The target was a bacterial response regulatory domain-containing protein.

Target sequence: MSRHVLSIGQCVPDQSSISSMLQRHFEVVVSTADYGKDAFELLKSHEFDLILINRKLDADYSDGMLILEQITSDEELQKIPVMLVSNFADWQEKAVAAGAQYGFGKAALNAPETLSRLSEVLG

Starting nanobody (VHH) sequence, numbered sequentially along the chain: QLQLVESGGGLVQAGGSLRLSCTASGSTYRMGWFRQGPGKEREFVAYIGTSSGSKYYADSVKGRFTISRDNAKNTLYLQMNSLKSEDTAVYYCAAGGPGYYKWGVWGKGTRVTVSS

Co-folded model of the target and the binder:
């Protein structure tokens, strides 16, 4: 059964890499949003199994942590697992403290740890 | 109501070891350890995943700390080796669940002091 992933704030090449990695390993459909507003509209109208948030949104350089905190504080949206996309461990640790699952970075798309983390929520 | 009770804190010399325990009063999904050092914000230390038992660590403790869980005793452990003064903190046990992905249940904490 296909899982549905929402990916927020990636540039086109990075989004293509992430989508290809996900689709190679899992049965998933990937939806994208450039901004928080677009993302929340999709969350109101569709169901998702995982939300990926770029630490710095490509389109406007805004802080993806703000979107993450909104989701993990929302009574209904907090039921959806969230992962921050960042190469930096300190950002992943902050995201986990805010309620996210430990995420991954673009440099680690093929890492066994990344696939293990994704399998826990998509598998 | 789910309750988490930590134990095992104390005073320990740098380079030493200490084992923290956290007993849960009911079913939990993911469980983890956080800590708050003097004048610092509470930070993630380690957590163990819900189904697979996958283990996740902050970089600052990786290789030195080991998280584990005894399902029969409903108890989470943190084995802390090669302790440093920077590890001095109040350590909190926390839990999340399928309806509560955020860390919604917290213990009162156990103090760890690492002396030089």
């Amino acid at each position: 059964m296909s899982r549905h992933v929402l990916s927020i704030g990636q540039c086109v090449p990075d989004q293509s890499s992430i989508s290809s990695m996900l689709q190679r390993h899992f049965e998933v459909v990937v939806s994208t949003a450039d901004y928080g507003k677009d993302a929340f509209e999709l969350l109101k109208s569709h169901e998702f199994d995982l939300i990926l948030i770029n630490r710095k949104l490509d389109a406007d350089y805004s802080d993806g942590m703000l979107i993450l905190e909104q989701i993990t504080s929302d009574e209904e949206l907090q039921k959806i697992p969230v992962m921050l996309v960042s190469n930096f461990a300190d950002w992943q640790e902050k995201a986990v403290a805010a309620g996210a699952q430990y995420g991954f970075g673009k440099a680690a798309l093929n890492a066994p740890e990344t696939l293990s983390r994704l399998s826990e929520v998509l598998g | 109501q789910l309750q988490l009770v930590e134990s095992g804190g104390g005073l320990v010399q740098a380079g030493g070891s200490l084992r923290l325990s956290c007993t849960a009063s009911g079913s939990t999904y993911r469980m983890g350890w956080f800590r708050q050092g003097p004048g610092k914000e509470r930070e993630f230390v380690a957590y163990i995943g819900t189904s697979s038992g996958s283990k996740y660590y902050a970089d600052s403790v990786k290789g030195r700390f080991t998280i584990s869980r005894d399902n029969a005793k409903n108890t989470l452990y943190l084995q802390m080796n090669s302790l440093k003064s920077e590890d001095t903190a109040v350590y909190y046990c926390a839990a999340g669940g399928p309806g509560y992905y955020k860390w919604g249940v917290w213990g009162k904490g156990t103090r760890v002091t690492v002396s030089s």

All structures and binding effects described here were predicted by computation, and none was measured in an experiment.

The binder substitution Arg30→Ser was predicted to destabilize the complex severely relative to the starting design. Arg30 had hydrogen-bonded to the backbone of target Gly99 and Ala100, whereas the mutant could not be placed reliably on the target. Serine was probably too short to reach these groups.

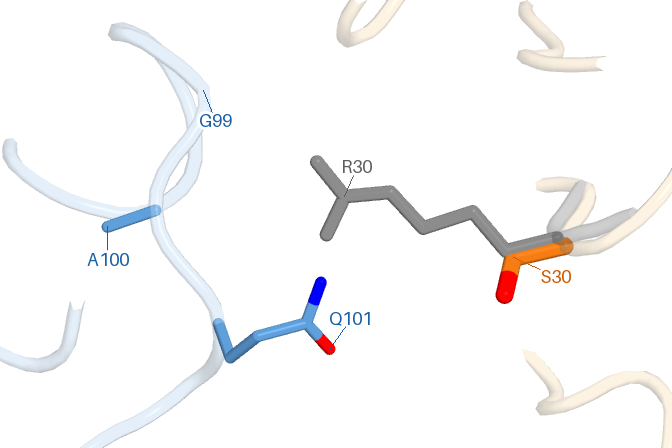
Arg30→Ser laid onto the earlier design's pose, with the old side chain in gray, the new one in orange, and target Gly99, Ala100 and Gln101 in blue. Dashes in these pictures mark polar contacts in a single prediction; a bond that most other predictions lack is treated as absent in the text.

With Tyr47→His, predicted affinity fell sharply. Binder Tyr47 had rested against target Val96 and hydrogen-bonded to the backbone of target Tyr102. The mutant had no dependable binding mode, suggesting that the smaller, more polar ring could not fill both roles.

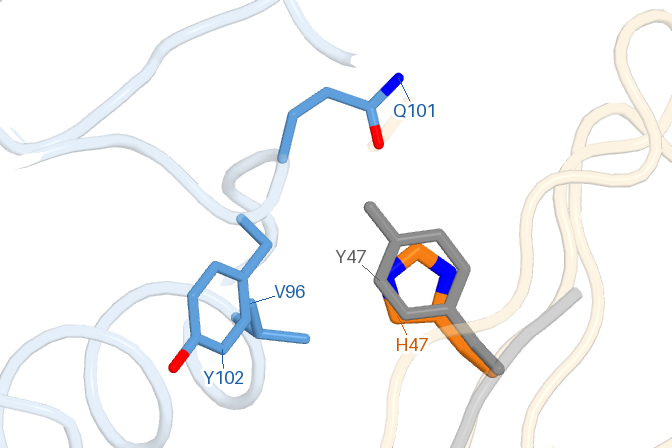
Tyr47→His with target Val96, Gln101 and Tyr102.

Arg30→Gln was predicted to be harmful. Glutamine hydrogen-bonded to target Gln101 instead of the Gly99 and Ala100 backbone. Elsewhere, binder Ser51 and Ser52 gained backbone hydrogen bonds to target Glu120, and binder Ser54 bonded to target Ser116. However, binder Tyr56 lost its bond to Glu120, and Tyr101 lost its packing against target Lys79 and Ile80. The new polar contacts apparently did not compensate.

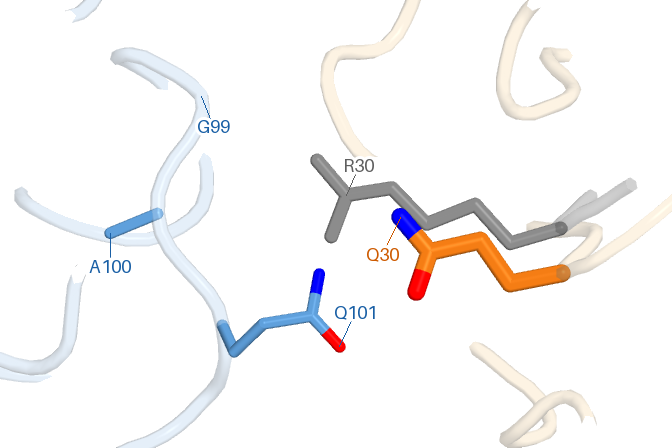
Arg30→Gln with target Gly99, Ala100 and Gln101.

Tyr101→Leu was predicted to be harmless but offered no clear gain and was not kept. Binder Tyr101 had lain against target Gln78, Lys79, Ile80 and Pro81. Leucine retained only Ile80 and Pro81, and the bond from binder Tyr56 to target Glu120 disappeared. Covering the nonpolar part of this patch may have been sufficient.

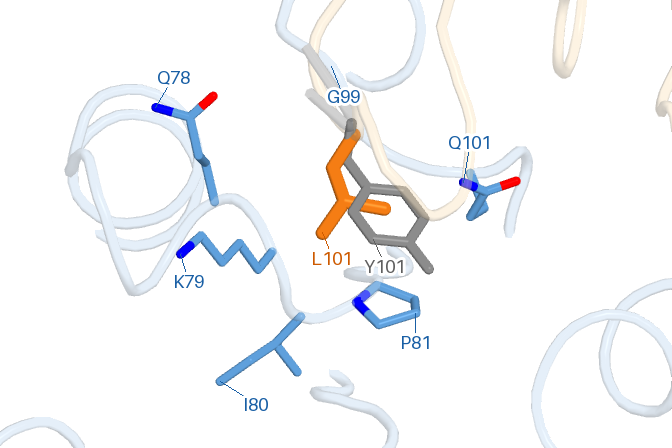
Tyr101→Leu with target Gln78, Lys79, Ile80, Pro81, Gly99 and Gln101.

A large drop in predicted affinity followed Arg30→His. No convincing bound arrangement emerged. Although histidine can donate hydrogen bonds, it probably lacked the reach and geometry with which arginine had engaged the backbone of target Gly99 and Ala100.

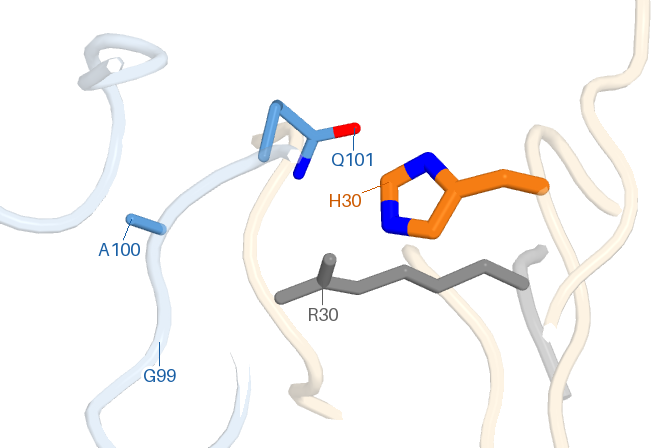
Arg30→His with target Gly99, Ala100 and Gln101.

Tyr101→Asp was predicted to be very harmful, and the binder's position on the target became uncertain. Since leucine had been tolerated here, the likely problem was a short, charged side chain facing nonpolar target Ile80 and Pro81, more than the loss of the aromatic ring.

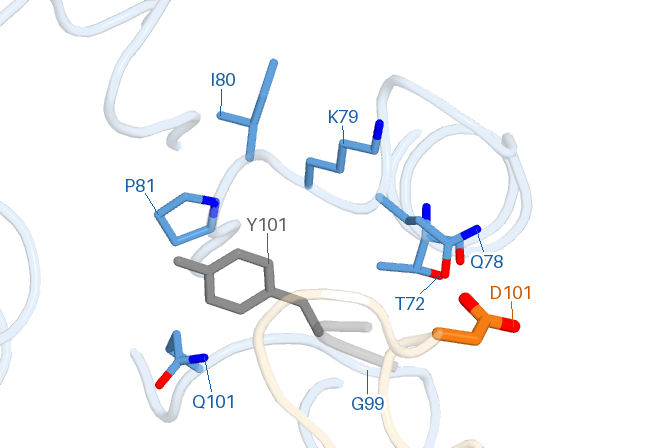
Tyr101→Asp laid onto the earlier design's pose, with target residues including Gln78, Lys79, Ile80 and Pro81.

Predicted affinity also fell steeply with Tyr56→Arg. Binder Tyr56 had packed against target Tyr102 and Arg117 and hydrogen-bonded to Glu120, but the mutant gave no trustworthy complex. Arginine could in principle pair with the glutamate, yet repulsion from Arg117 and the loss of ring packing may have outweighed that attraction.

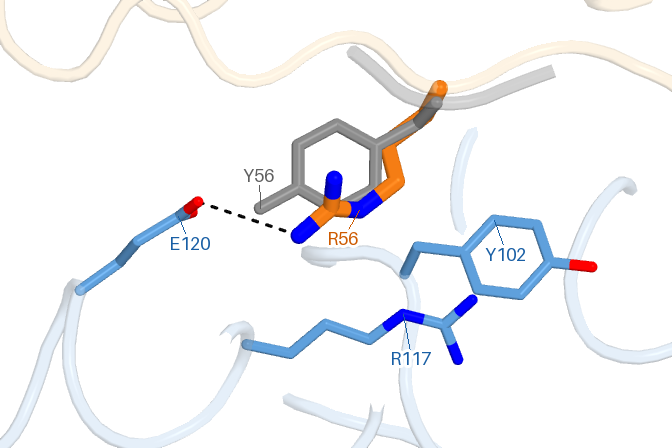
Tyr56→Arg with target Tyr102, Arg117 and Glu120.

Gly97→Arg was predicted to stabilize the complex greatly, and this mutant replaced the starting sequence as the working design. Neither residue at this site in the binder's third antigen-binding loop made persistent contact with the target, so direct contacts did not explain the gain. Replacing a flexible glycine may have favored a loop shape suited to binding.

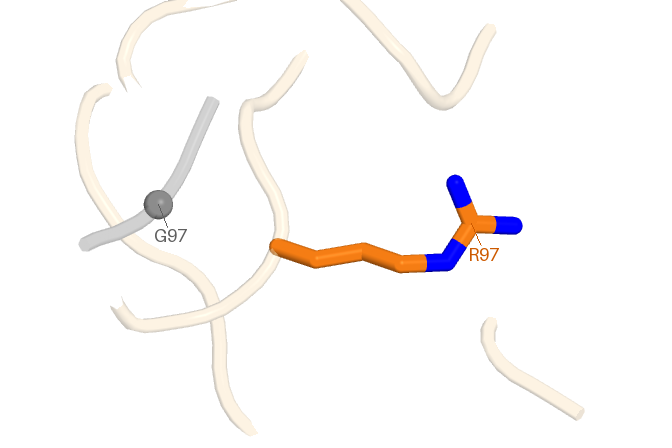
Gly97→Arg, with no target residue close enough to be drawn.

In that background, Ser51→Ile lowered predicted affinity substantially. Both the serine and the isoleucine only grazed target Glu120, leaving the loss unexplained by contacts. A branched, nonpolar side chain may have been poorly accommodated in this binder loop.

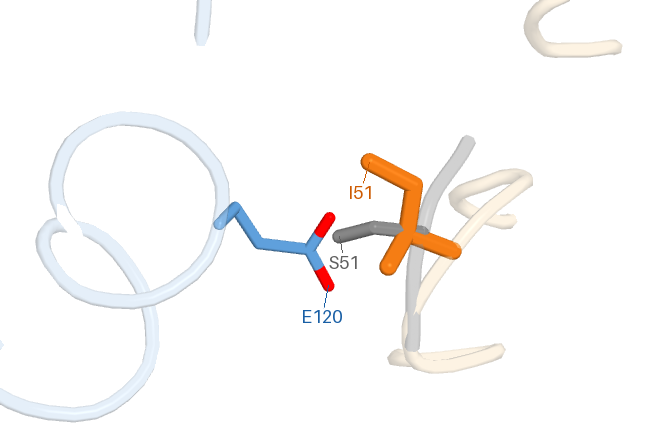
Ser51→Ile with target Glu120.

Tyr100→Pro was predicted to destabilize the complex strongly. In the working design, binder Tyr100 leaned on target Gln78 and Lys79, while the mutant had no well-defined placement. Proline removed the aromatic surface and restricted the backbone, either of which could have disrupted the loop's fit.

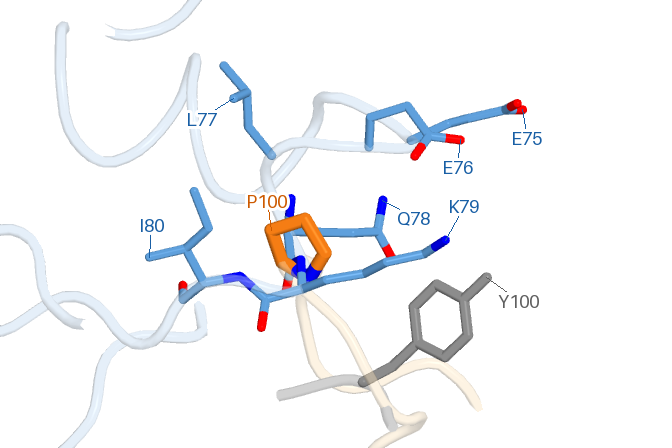
Tyr100→Pro laid onto the earlier design's pose, with target Glu75 through Ile80.

Predicted affinity rose with Lys102→Ala, which joined Arg97 in the working design. Alanine preserved the lysine's packing against target Gln78 and added contact with target Thr72. Neighboring binder Tyr101 gained a backbone-to-backbone hydrogen bond with Gln78 while losing its packing against target Gln101. The small, uncharged side chain may have let the loop settle closer to the target helix.

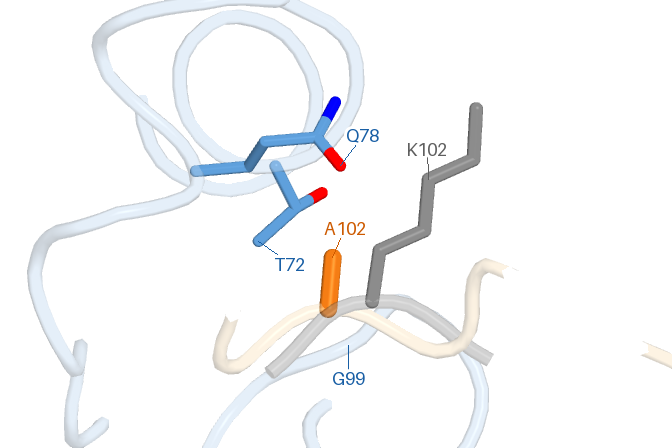
Lys102→Ala with target Thr72, Gln78 and Gly99.

Gly49→Ile was predicted to be helpful and was also carried forward. Like the glycine, isoleucine had only marginal contact with target Glu120, but binder Tyr29 now packed against target Gln101 and hydrogen-bonded to it. The benefit was therefore plausibly indirect, with the added bulk helping to position nearby binder residues.

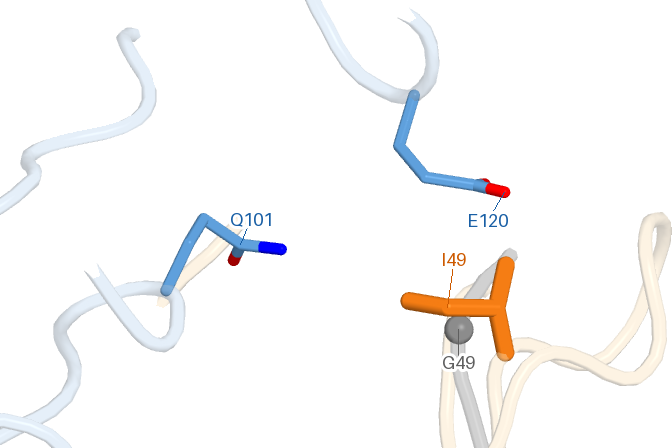
Gly49→Ile with target Gln101 and Glu120.

Trp103→Leu caused a large fall in predicted affinity. Binder Trp103 had hydrogen-bonded to the backbone of target Val96, whereas leucine, which has no side-chain donor, merely brushed target Gly99. Binder Tyr29 also lost its hold on target Gln101, and Tyr101 its packing against target Lys79. A salt bridge formed between binder Arg97 and target Glu75, and binder Phe34 and Tyr101 gained packing against target Val96 and Val121, respectively. These additions apparently could not replace the indole's hydrogen bond and bulk.

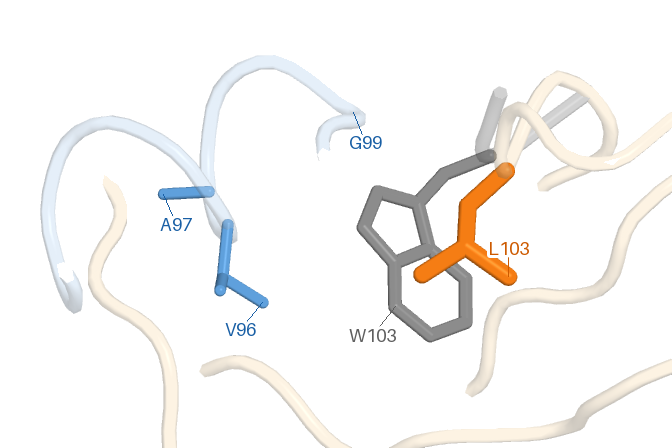
Trp103→Leu with target Val96, Ala97 and Gly99.

The Arg30→Val substitution was predicted to be highly destabilizing, and no credible bound orientation was found. Valine's side chain cannot hydrogen-bond to the backbone of target Gly99 and Ala100. Together with the serine, histidine and glutamine mutants, this suggested a need for a long donor, which glutamine only partly met.

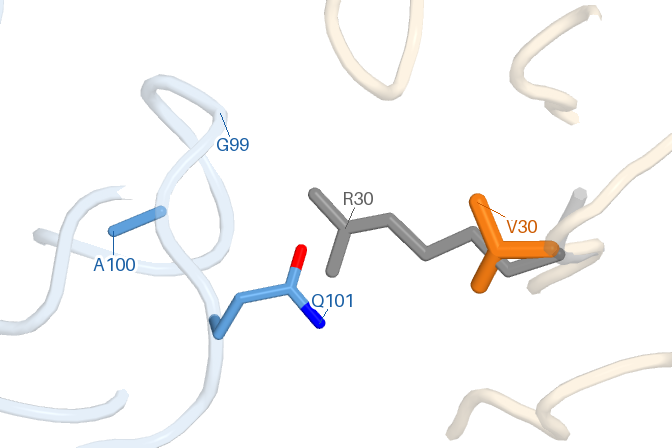
Arg30→Val laid onto the earlier design's pose, with target Gly99, Ala100 and Gln101.

Ser52→Gly left predicted affinity essentially unchanged, and the working design kept its serine. Binder Ser52 had hydrogen-bonded to target Glu120, while glycine made no lasting contact. Binder Tyr56 bonded to Glu120 instead, which may have offset the loss.

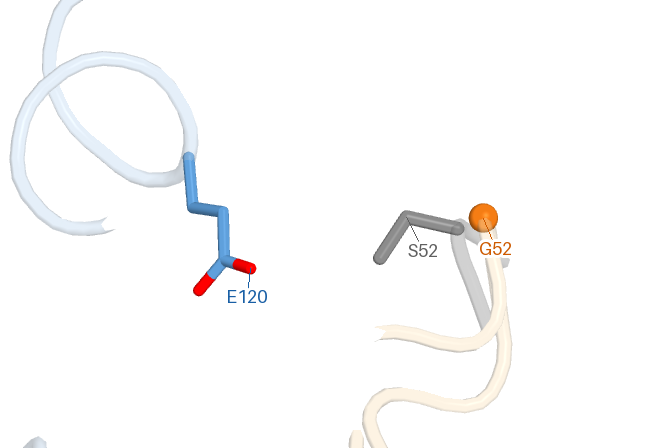
Ser52→Gly with target Glu120.

Tyr56→His was predicted to be roughly neutral and was not adopted. The tyrosine's packing against target Tyr102 and Arg117 gave way to a histidine hydrogen bond with target Glu120, and binder Ser52 lost its own bond to that residue. A largely uncharged polar ring seemed acceptable where arginine had not been, although the two were tested in different backgrounds.

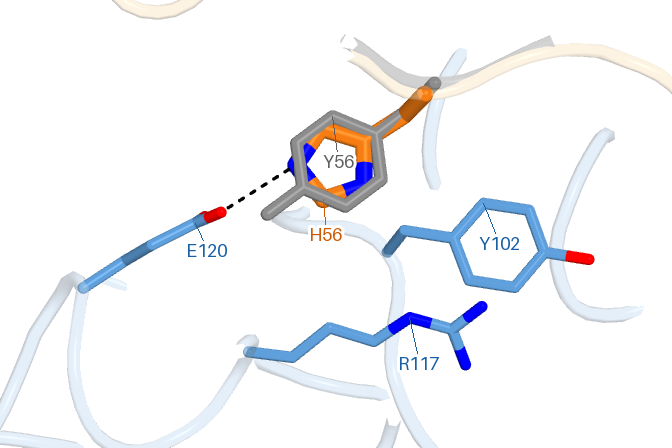
Tyr56→His with target Tyr102, Arg117 and Glu120.

The best design overall carried Gly49→Ile + Gly97→Arg + Lys102→Ala. Its interface was modelled with confidence, and its predicted affinity was far above that of the starting design.

Final sequence: QLQLVESGGGLVQAGGSLRLSCTASGSTYRMGWFRQGPGKEREFVAYIITSSGSKYYADSVKGRFTISRDNAKNTLYLQMNSLKSEDTAVYYCAAGRPGYYAWGVWGKGTRVTVSS

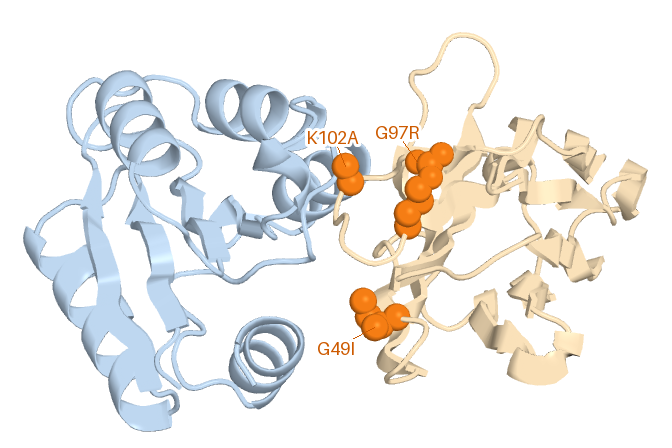
The final complex, with the target in pale blue, the binder in pale orange and the side chains that differ from the start as orange spheres.

Overall, the predictions favored a binder that reached the target's backbone with long or large hydrogen-bonding side chains: Arg30 to target Gly99 and Ala100, Tyr47 to target Tyr102, and Trp103 to target Val96. Binder Phe34 and Phe44, which were not varied, covered the target helix bearing Glu93, Val96 and Ala97. Along target Gln78 to Pro81, the favored binder residues were tyrosine over proline at position 100, a hydrophobic tyrosine or leucine at 101, and alanine over lysine at 102. Binder position 56 accepted tyrosine or histidine, and the hydrogen-bond partners of target Glu120 appeared interchangeable. Isoleucine at binder position 49 and arginine at 97 were preferred to glycine despite little direct contact. The predictions argued against shortening the binder's donors at 30, 47 and 103, and against introducing isoleucine at 51, arginine at 56, proline at 100 or aspartate at 101.